The target was the TonB-dependent receptor plug domain-containing protein from Terrimonas ferruginea.

Target sequence: MKRALLIVMACGLFMAAEAQKQERALTRNEELNRAYCRGLFASADGTFFDMMDPKVSAGSQGFMNILDFLEGRVPNLTLRKGEDFLRVPYIRGNRASIFLNEIPINPGMLTGIPITDVAMIKVIRGPFAGGAGSATGGAVAIYTINSDSEE

Starting binder sequence: MMFVFLYNKKGEEPFGIFFYTDKKNNFYDEKGRQLTLEEVFEKAKEFMEKYLKDKDTTLRITVNRLSPEFREKVKRELFKIFKEVKEKLSQ

Predicted structure:
Amino acid sequence: MKRALLIVMACGLFMAAEAQKQERALTRNEELNRAYCRGLFASADGTFFDMMDPKVSAGSQGFMNILDFLEGRVPNLTLRKGEDFLRVPYIRGNRASIFLNEIPINPGMLTGIPITDVAMIKVIRGPFAGGAGSATGGAVAIYTINSDSEE
Amino acid sequence: MMFVFLYNKKGEEPFGIFFYTDKKNNFYDEKGRQLTLEEVFEKAKEFMEKYLKDKDTTLRITVNRLSPEFREKVKRELFKIFKEVKEKLSQ
Repeated sequence: MKRALLIVMACGLFMAAEAQKQERALTRNEELNRAYCRGLFASADGTFFDMMDPKVSAGSQGFMNILDFLEGRVPNLTLRKGEDFLRVPYIRGNRASIFLNEIPINPGMLTGIPITDVAMIKVIRGPFAGGAGSATGGAVAIYTINSDSEE
Repeated sequence: MMFVFLYNKKGEEPFGIFFYTDKKNNFYDEKGRQLTLEEVFEKAKEFMEKYLKDKDTTLRITVNRLSPEFREKVKRELFKIFKEVKEKLSQ
């Protein structure tokens, strides 16, 4: 009786620990989404990069810009050179829009964004209604550290 | 960093100018040269005079690394400059 109860409790503790680990990951994505994203950016599903996490930020050292960091870390994201030799993000072969603090920008404006100023990146795959024109590949939404935005 | 964006028309990409910033309330140009606040506002005004083409144009500012109080002062001055440049379009 006591041995069987201890075995059941140990198995339950192991299963609870694994569930808590998964729940904590989901809660972090929800926290990032609530902290940075609004409107269509908040309602769209996406992949989150918490650049304030030391493990993620350590992996970003040595990259000149955000797109280079994302290449190889986002499935099916590739970079292609446009007419002006700027690197343009494509997701599943379709062009993706780029946003800075939910403001649409062109790839040339990325050269001014130090990766160390980036707090969070949300990569939205597939058509995104918030994109200028048709954003059939998705969106790269970049959020900076401790930013204020005003219109 | 601080970005200053002009949105002239829906569906078009904005024009933008940027400055590097630090936690000590300093600004720098794209080459890393430190700028005075007066130089920042002069460069922002020149940018607006060059690219503001429409009375319906909106100004958007995004800024980090400056102290919160200083950010507010800078943003208010940029909106003041924007309104002045925009007013000249009606002349």

All structures and effects described here were predicted, and none rests on a binding measurement.

## Trial 1

R60F+R65F+K75G replaced three basic residues of the starting binder, the initial reference. R60 formed a salt bridge with target E151, R65 with D117, and K75 with D148 and E150. When the mutations were applied, predicted binding fell sharply. No reliable pose emerged, possibly because the target's acidic residues had lost their partners.

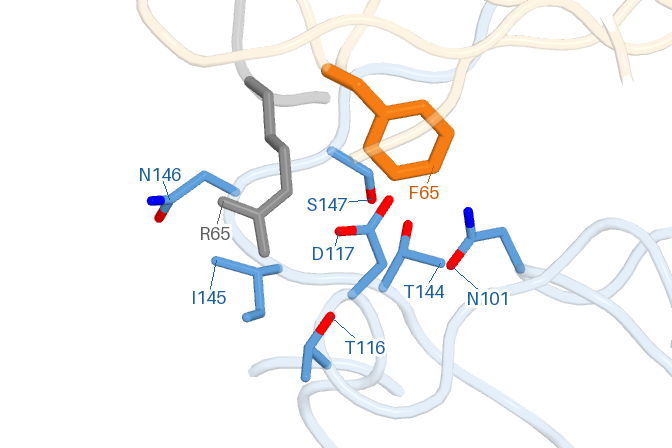
R65F overlaid on the earlier pose near target T116 and D117, with the old side chain gray, the new one orange and target residues blue. Throughout, dashed lines are the polar contacts of just the one model drawn; a bond that most other predictions lack is treated as absent in the text.

## Trial 2

M1F changed the binder's first strand, where methionine lay against target I113 and P114 and made a backbone hydrogen bond to D117. The mutation was a predicted gain for binding and became the reference. F1 kept that bond and packed against target L100, I113, D117 and T144, perhaps covering this partly hydrophobic patch more fully.

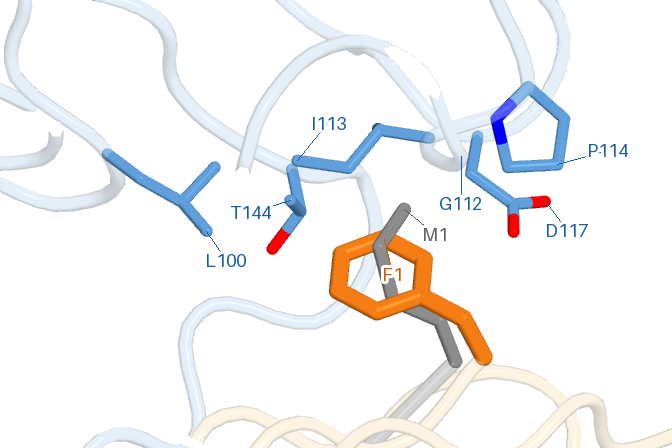
M1F beside target L100, I113, D117 and T144.

## Trial 3

F18L altered a second-strand residue resting on target G112. With it, the modelled complex seemed more tightly bound, and the mutation was carried forward. L18 still touched G112, while binder Y20 gained a hydrogen bond to the G112 backbone and packing against target P114. Some contacts elsewhere were lost, but the smaller side chain may have let Y20 settle closer.

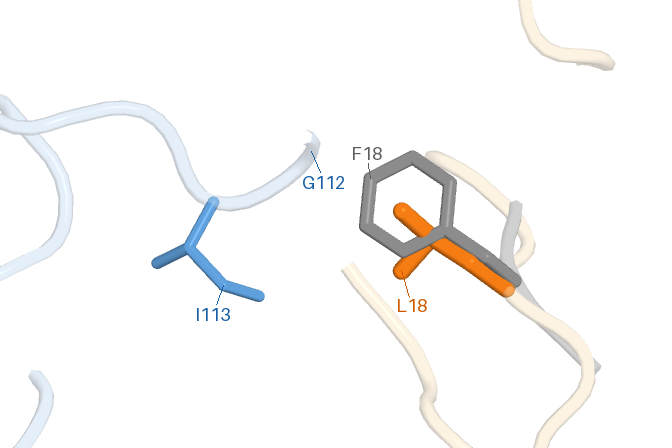
F18L beside target G112 and I113.

## Trial 4

The binder was altered by G16V, at a second-strand glycine that grazed target M109. Its predicted grip was greatly loosened. No dependable pose was found, suggesting little room for a side chain there.

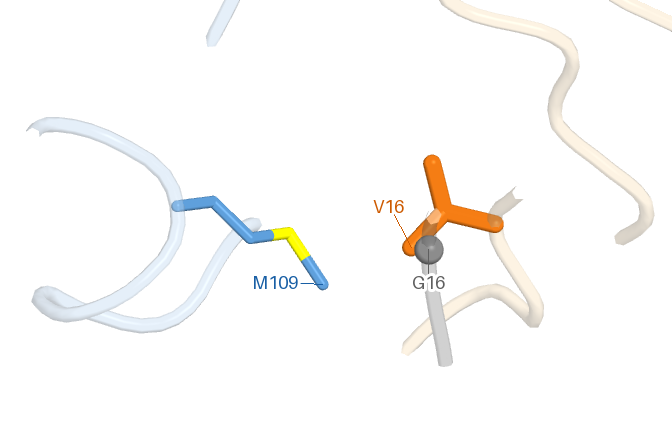
G16V beside target M109.

## Trial 5

F1M+Y7M+N64E restored methionine at position 1 and changed two other strand residues. F1 had covered the target's L100/I113 patch, Y7 had packed against I103 and P104 and hydrogen-bonded to the P104 backbone, and N64 had bonded to the I145 backbone and touched S147. The predicted direction of binding was upward, and this variant became the reference.

M1 contacted target L100, I113 and P114, while M7 retained only I103. E64 hydrogen-bonded to target T144 and N146 and to the backbones of I145 and N146. A carboxylate suits such a cluster of donors, although no mutation's contribution was isolated.

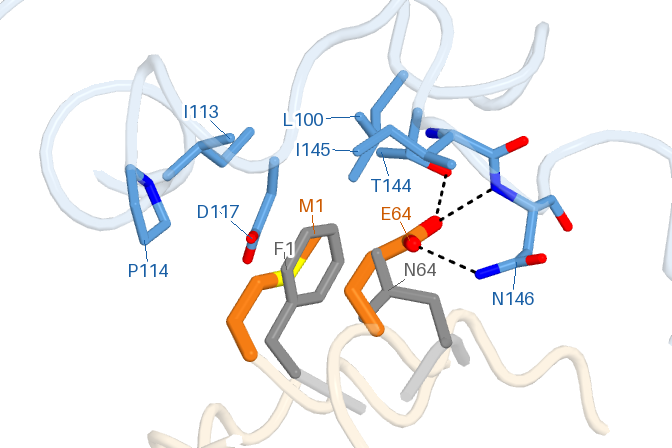
N64E and F1M among target L100, I113, P114, T144, I145 and N146.

## Trial 6

E13W+E64H+R71Y changed a loop glutamate hydrogen-bonded to target N106, the glutamate bonded to T144–N146, and a helix arginine that brushed N146. On applying them, computed binding dropped steeply. W13 lay against target I105 and Y71 bonded to D148, but H64 only packed against D117 and I145. The missing hydrogen bonds at position 64 may have contributed.

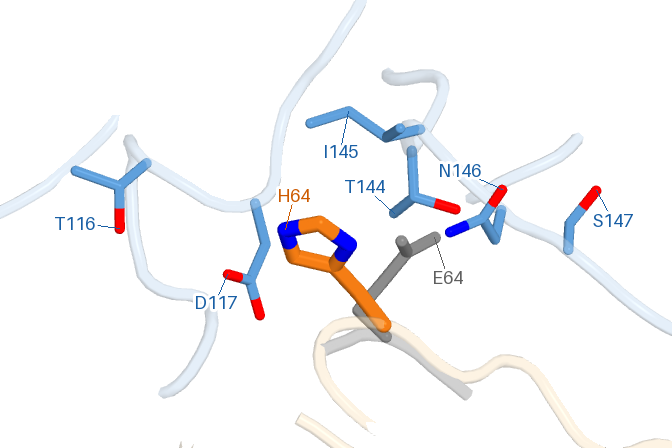
E64H near target D117, T144, I145 and N146.

## Trial 7

E13N shortened and neutralized the binder residue bonded to target N106. The mutation was predicted to be roughly binding-neutral and was not kept. N13 made no stable target contact, implying that the bond was dispensable.

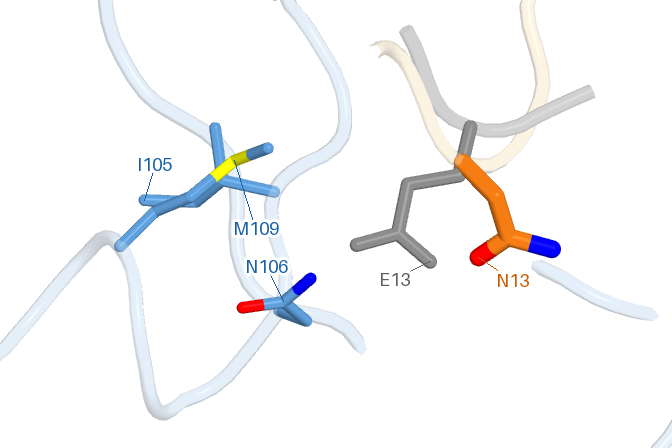
E13N near target I105, N106 and M109.

## Trial 8

F3S+Y20F+R71L affected binder F3, which lay against target M109 and I113; Y20, which engaged G112 and P114; and R71, at the fringe of N146. With these mutations, the modelled complex seemed far more loosely bound. The pose was uncertain, but losing both a hydrophobic side chain and the tyrosine hydroxyl could have been costly.

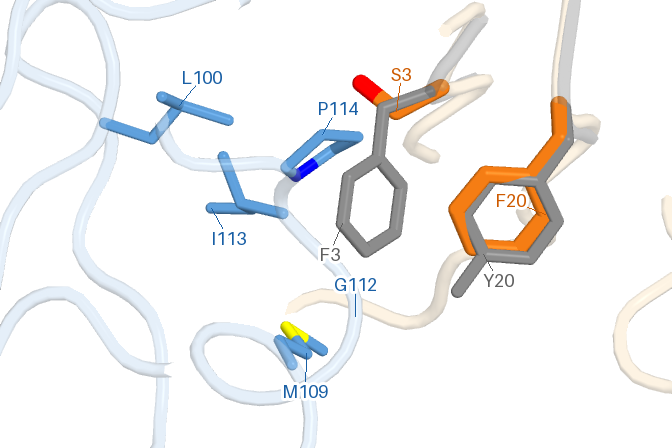
F3S and Y20F overlaid on the earlier pose near target M109, G112, I113 and P114.

## Trial 9

The binder was altered by F5A, removing a first-strand ring that packed against target L100, I103 and I105. Its predicted hold was weakened. A5 kept no lasting target contact, probably being too short to reach these aliphatic side chains.

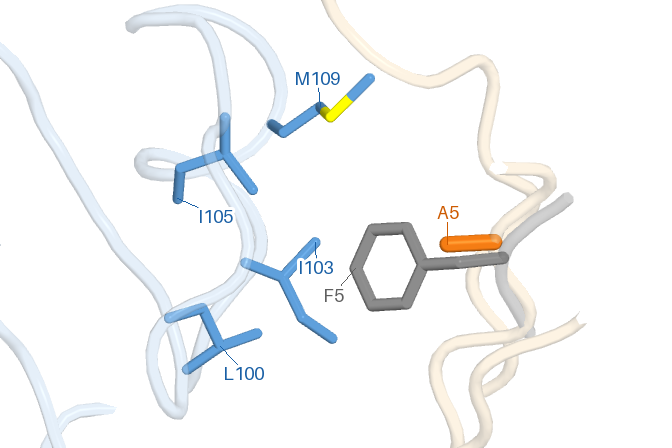
F5A facing target L100, I103 and I105.

## Trial 10

F5M+Y20F+E64K changed the same ring, the tyrosine bonded to target G112, and the glutamate bonded to T144–N146. Predicted binding moved sharply downward. No trustworthy pose remained. Lysine cannot accept hydrogen bonds as glutamate does, and phenylalanine lacks the hydroxyl, but the causes could not be separated.

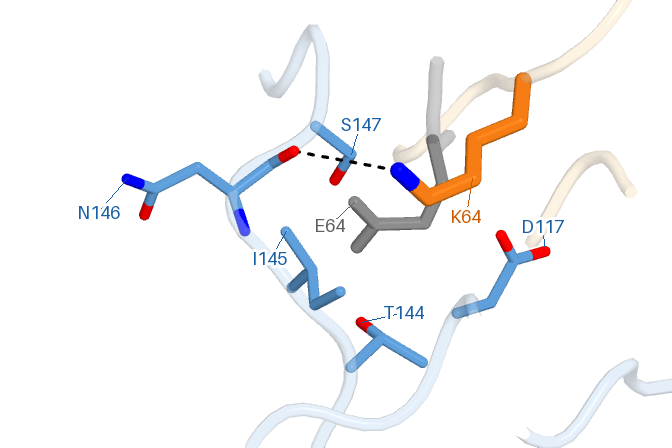
E64K near target D117, T144, I145 and N146.

## Trial 11

F5L+Y20R+E64N revisited those binder positions, which contacted target L100/I103/I105, G112/P114 and T144–N146, respectively. Once these were applied, expected binding declined greatly. L5 touched target I103 and M109, R20 only skimmed P114, and N64 returned to its original contacts with I145 and S147. Reduced packing and hydrogen bonding plausibly shared responsibility.

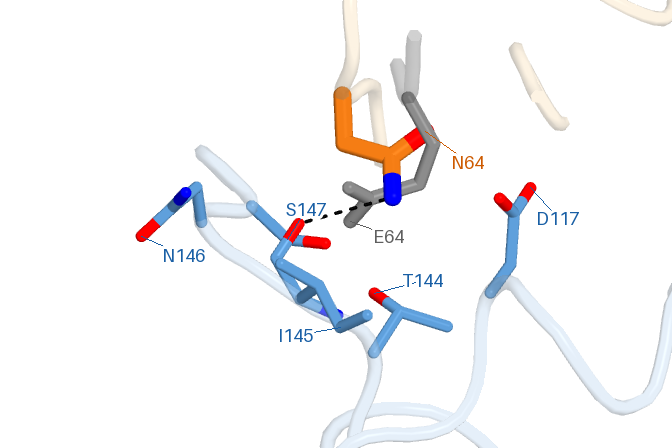
E64N near target T144, I145, N146 and S147.

## Trial 12

M1S placed a small polar residue where methionine packed against target L100, I113 and P114. It was a large predicted loss for binding. S1 kept the backbone bond to target D117 and added a bond to the G112 backbone, but its hydrophobic packing disappeared, as did binder Y20's contacts with G112 and P114. Polar bonding apparently could not compensate.

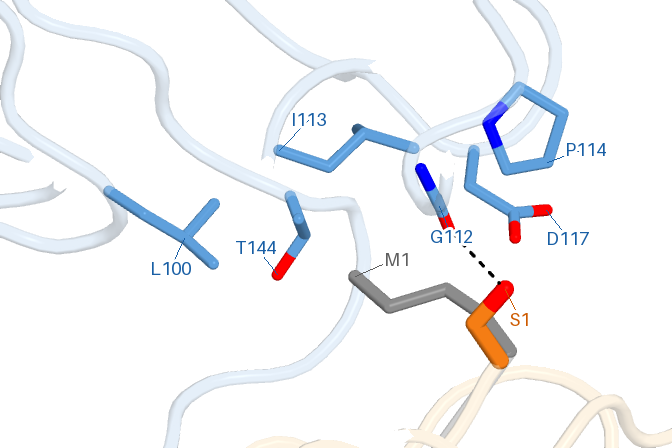
M1S near target L100, G112, I113, P114 and D117.

## Trial 13

F3I replaced the binder ring lying against target M109 and I113. With it, the modelled complex seemed about as tightly bound, and the reference was unchanged. I3 retained only M109, suggesting that a smaller hydrophobic residue sufficed.

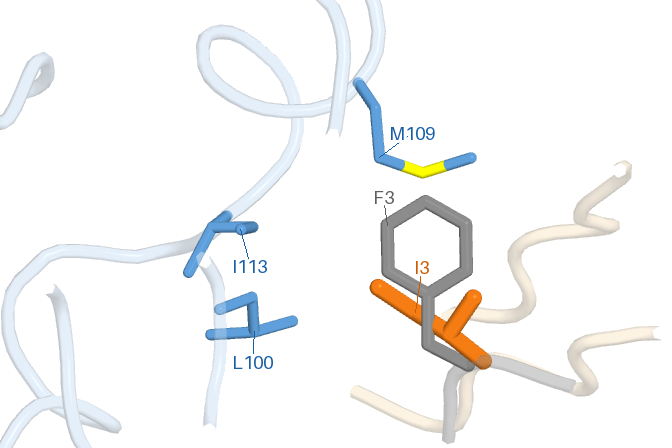
F3I near target M109 and I113.

## Trial 14

The binder was altered by G16Y+E64S+F79Y, at the glycine near target M109, the glutamate bonded to T144–N146, and a helix residue resting on E151. Its predicted grip slackened greatly. The pose shifted: Y16 met target I103, S64 met G112 and P114, and Y79 met D148. Bulk at position 16 and the missing carboxylate may both have favored displacement.

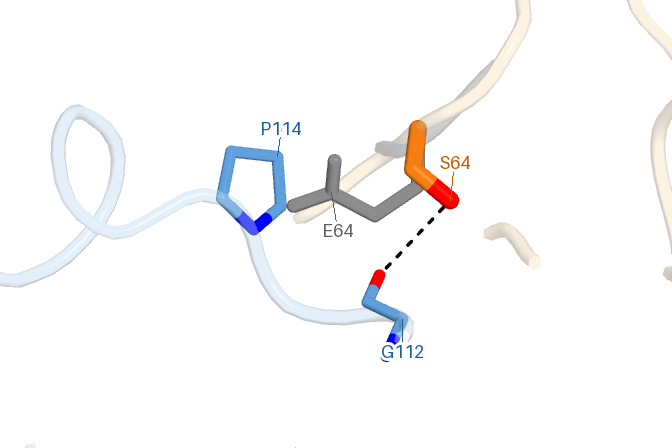
E64S near target G112 and P114, with the old binder overlaid on the new pose.

## Trial 15

K75V changed a helix lysine that, in the reference, only grazed target S149 and E151. The predicted trend in binding was steeply downward. No credible pose was obtained, which such slight contacts did not explain. Lost positive charge near the target's acidic tail, or valine's poor helix propensity, might have mattered.

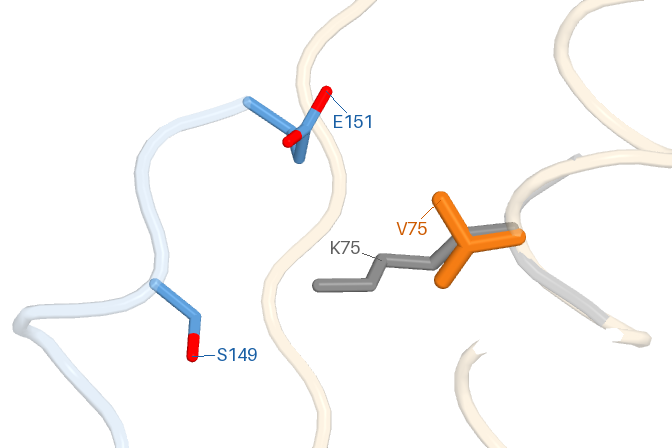
K75V overlaid on the earlier pose near target S149 and E151.

## Trial 16

R71P changed another residue of that helix, in marginal contact with target N146. When it was applied, computed binding fell sharply. The pose could not be resolved, and helix disruption by proline seemed a likelier cause than the lost contact.

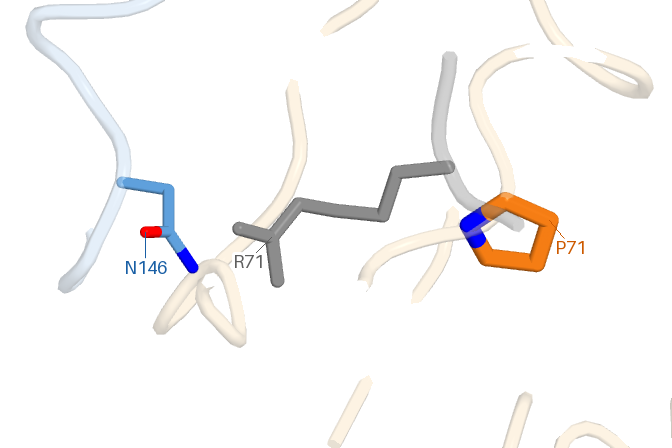
R71P overlaid on the earlier pose near target N146.

## Final design and target preferences

The best design was that of trial 5, which differed from the start by Y7M+F18L+N64E. It had a confidently modelled interface and was predicted to bind far better than the starting binder.

Final binder sequence: MMFVFLMNKKGEEPFGILFYTDKKNNFYDEKGRQLTLEEVFEKAKEFMEKYLKDKDTTLRITVERLSPEFREKVKRELFKIFKEVKEKLSQ

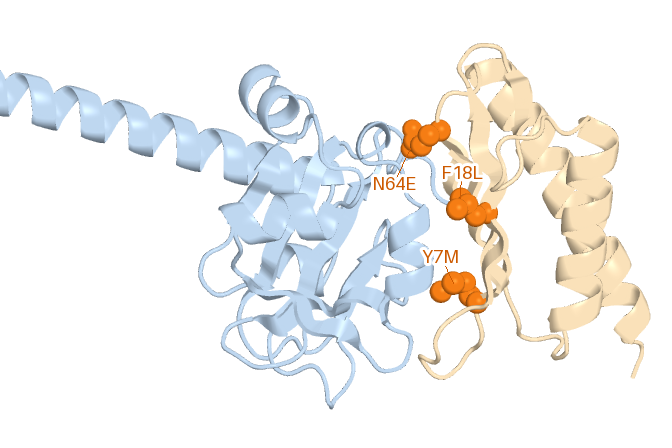
The whole final complex, with the target pale blue, the binder pale orange and side chains differing from the start as orange spheres.

The predictions favored hydrophobic side chains along the binder's first strand, covering target L100, I103, I105, M109 and I113. Methionine or phenylalanine served at position 1, phenylalanine or isoleucine at 3, and phenylalanine at 5. Leucine was preferred to phenylalanine at 18, against target G112, while the polar contact from position 13 appeared optional.

The favored polar contacts were binder E64 with target T144–N146, Y20 with the G112 backbone, and R65 with D117, although these residues were changed only in combinations. The predictions argued against serine at 1, alanine at 5, replacing G16 with bulky residues, removing K75 near the target's acidic tail, and placing proline at 71 in the helix.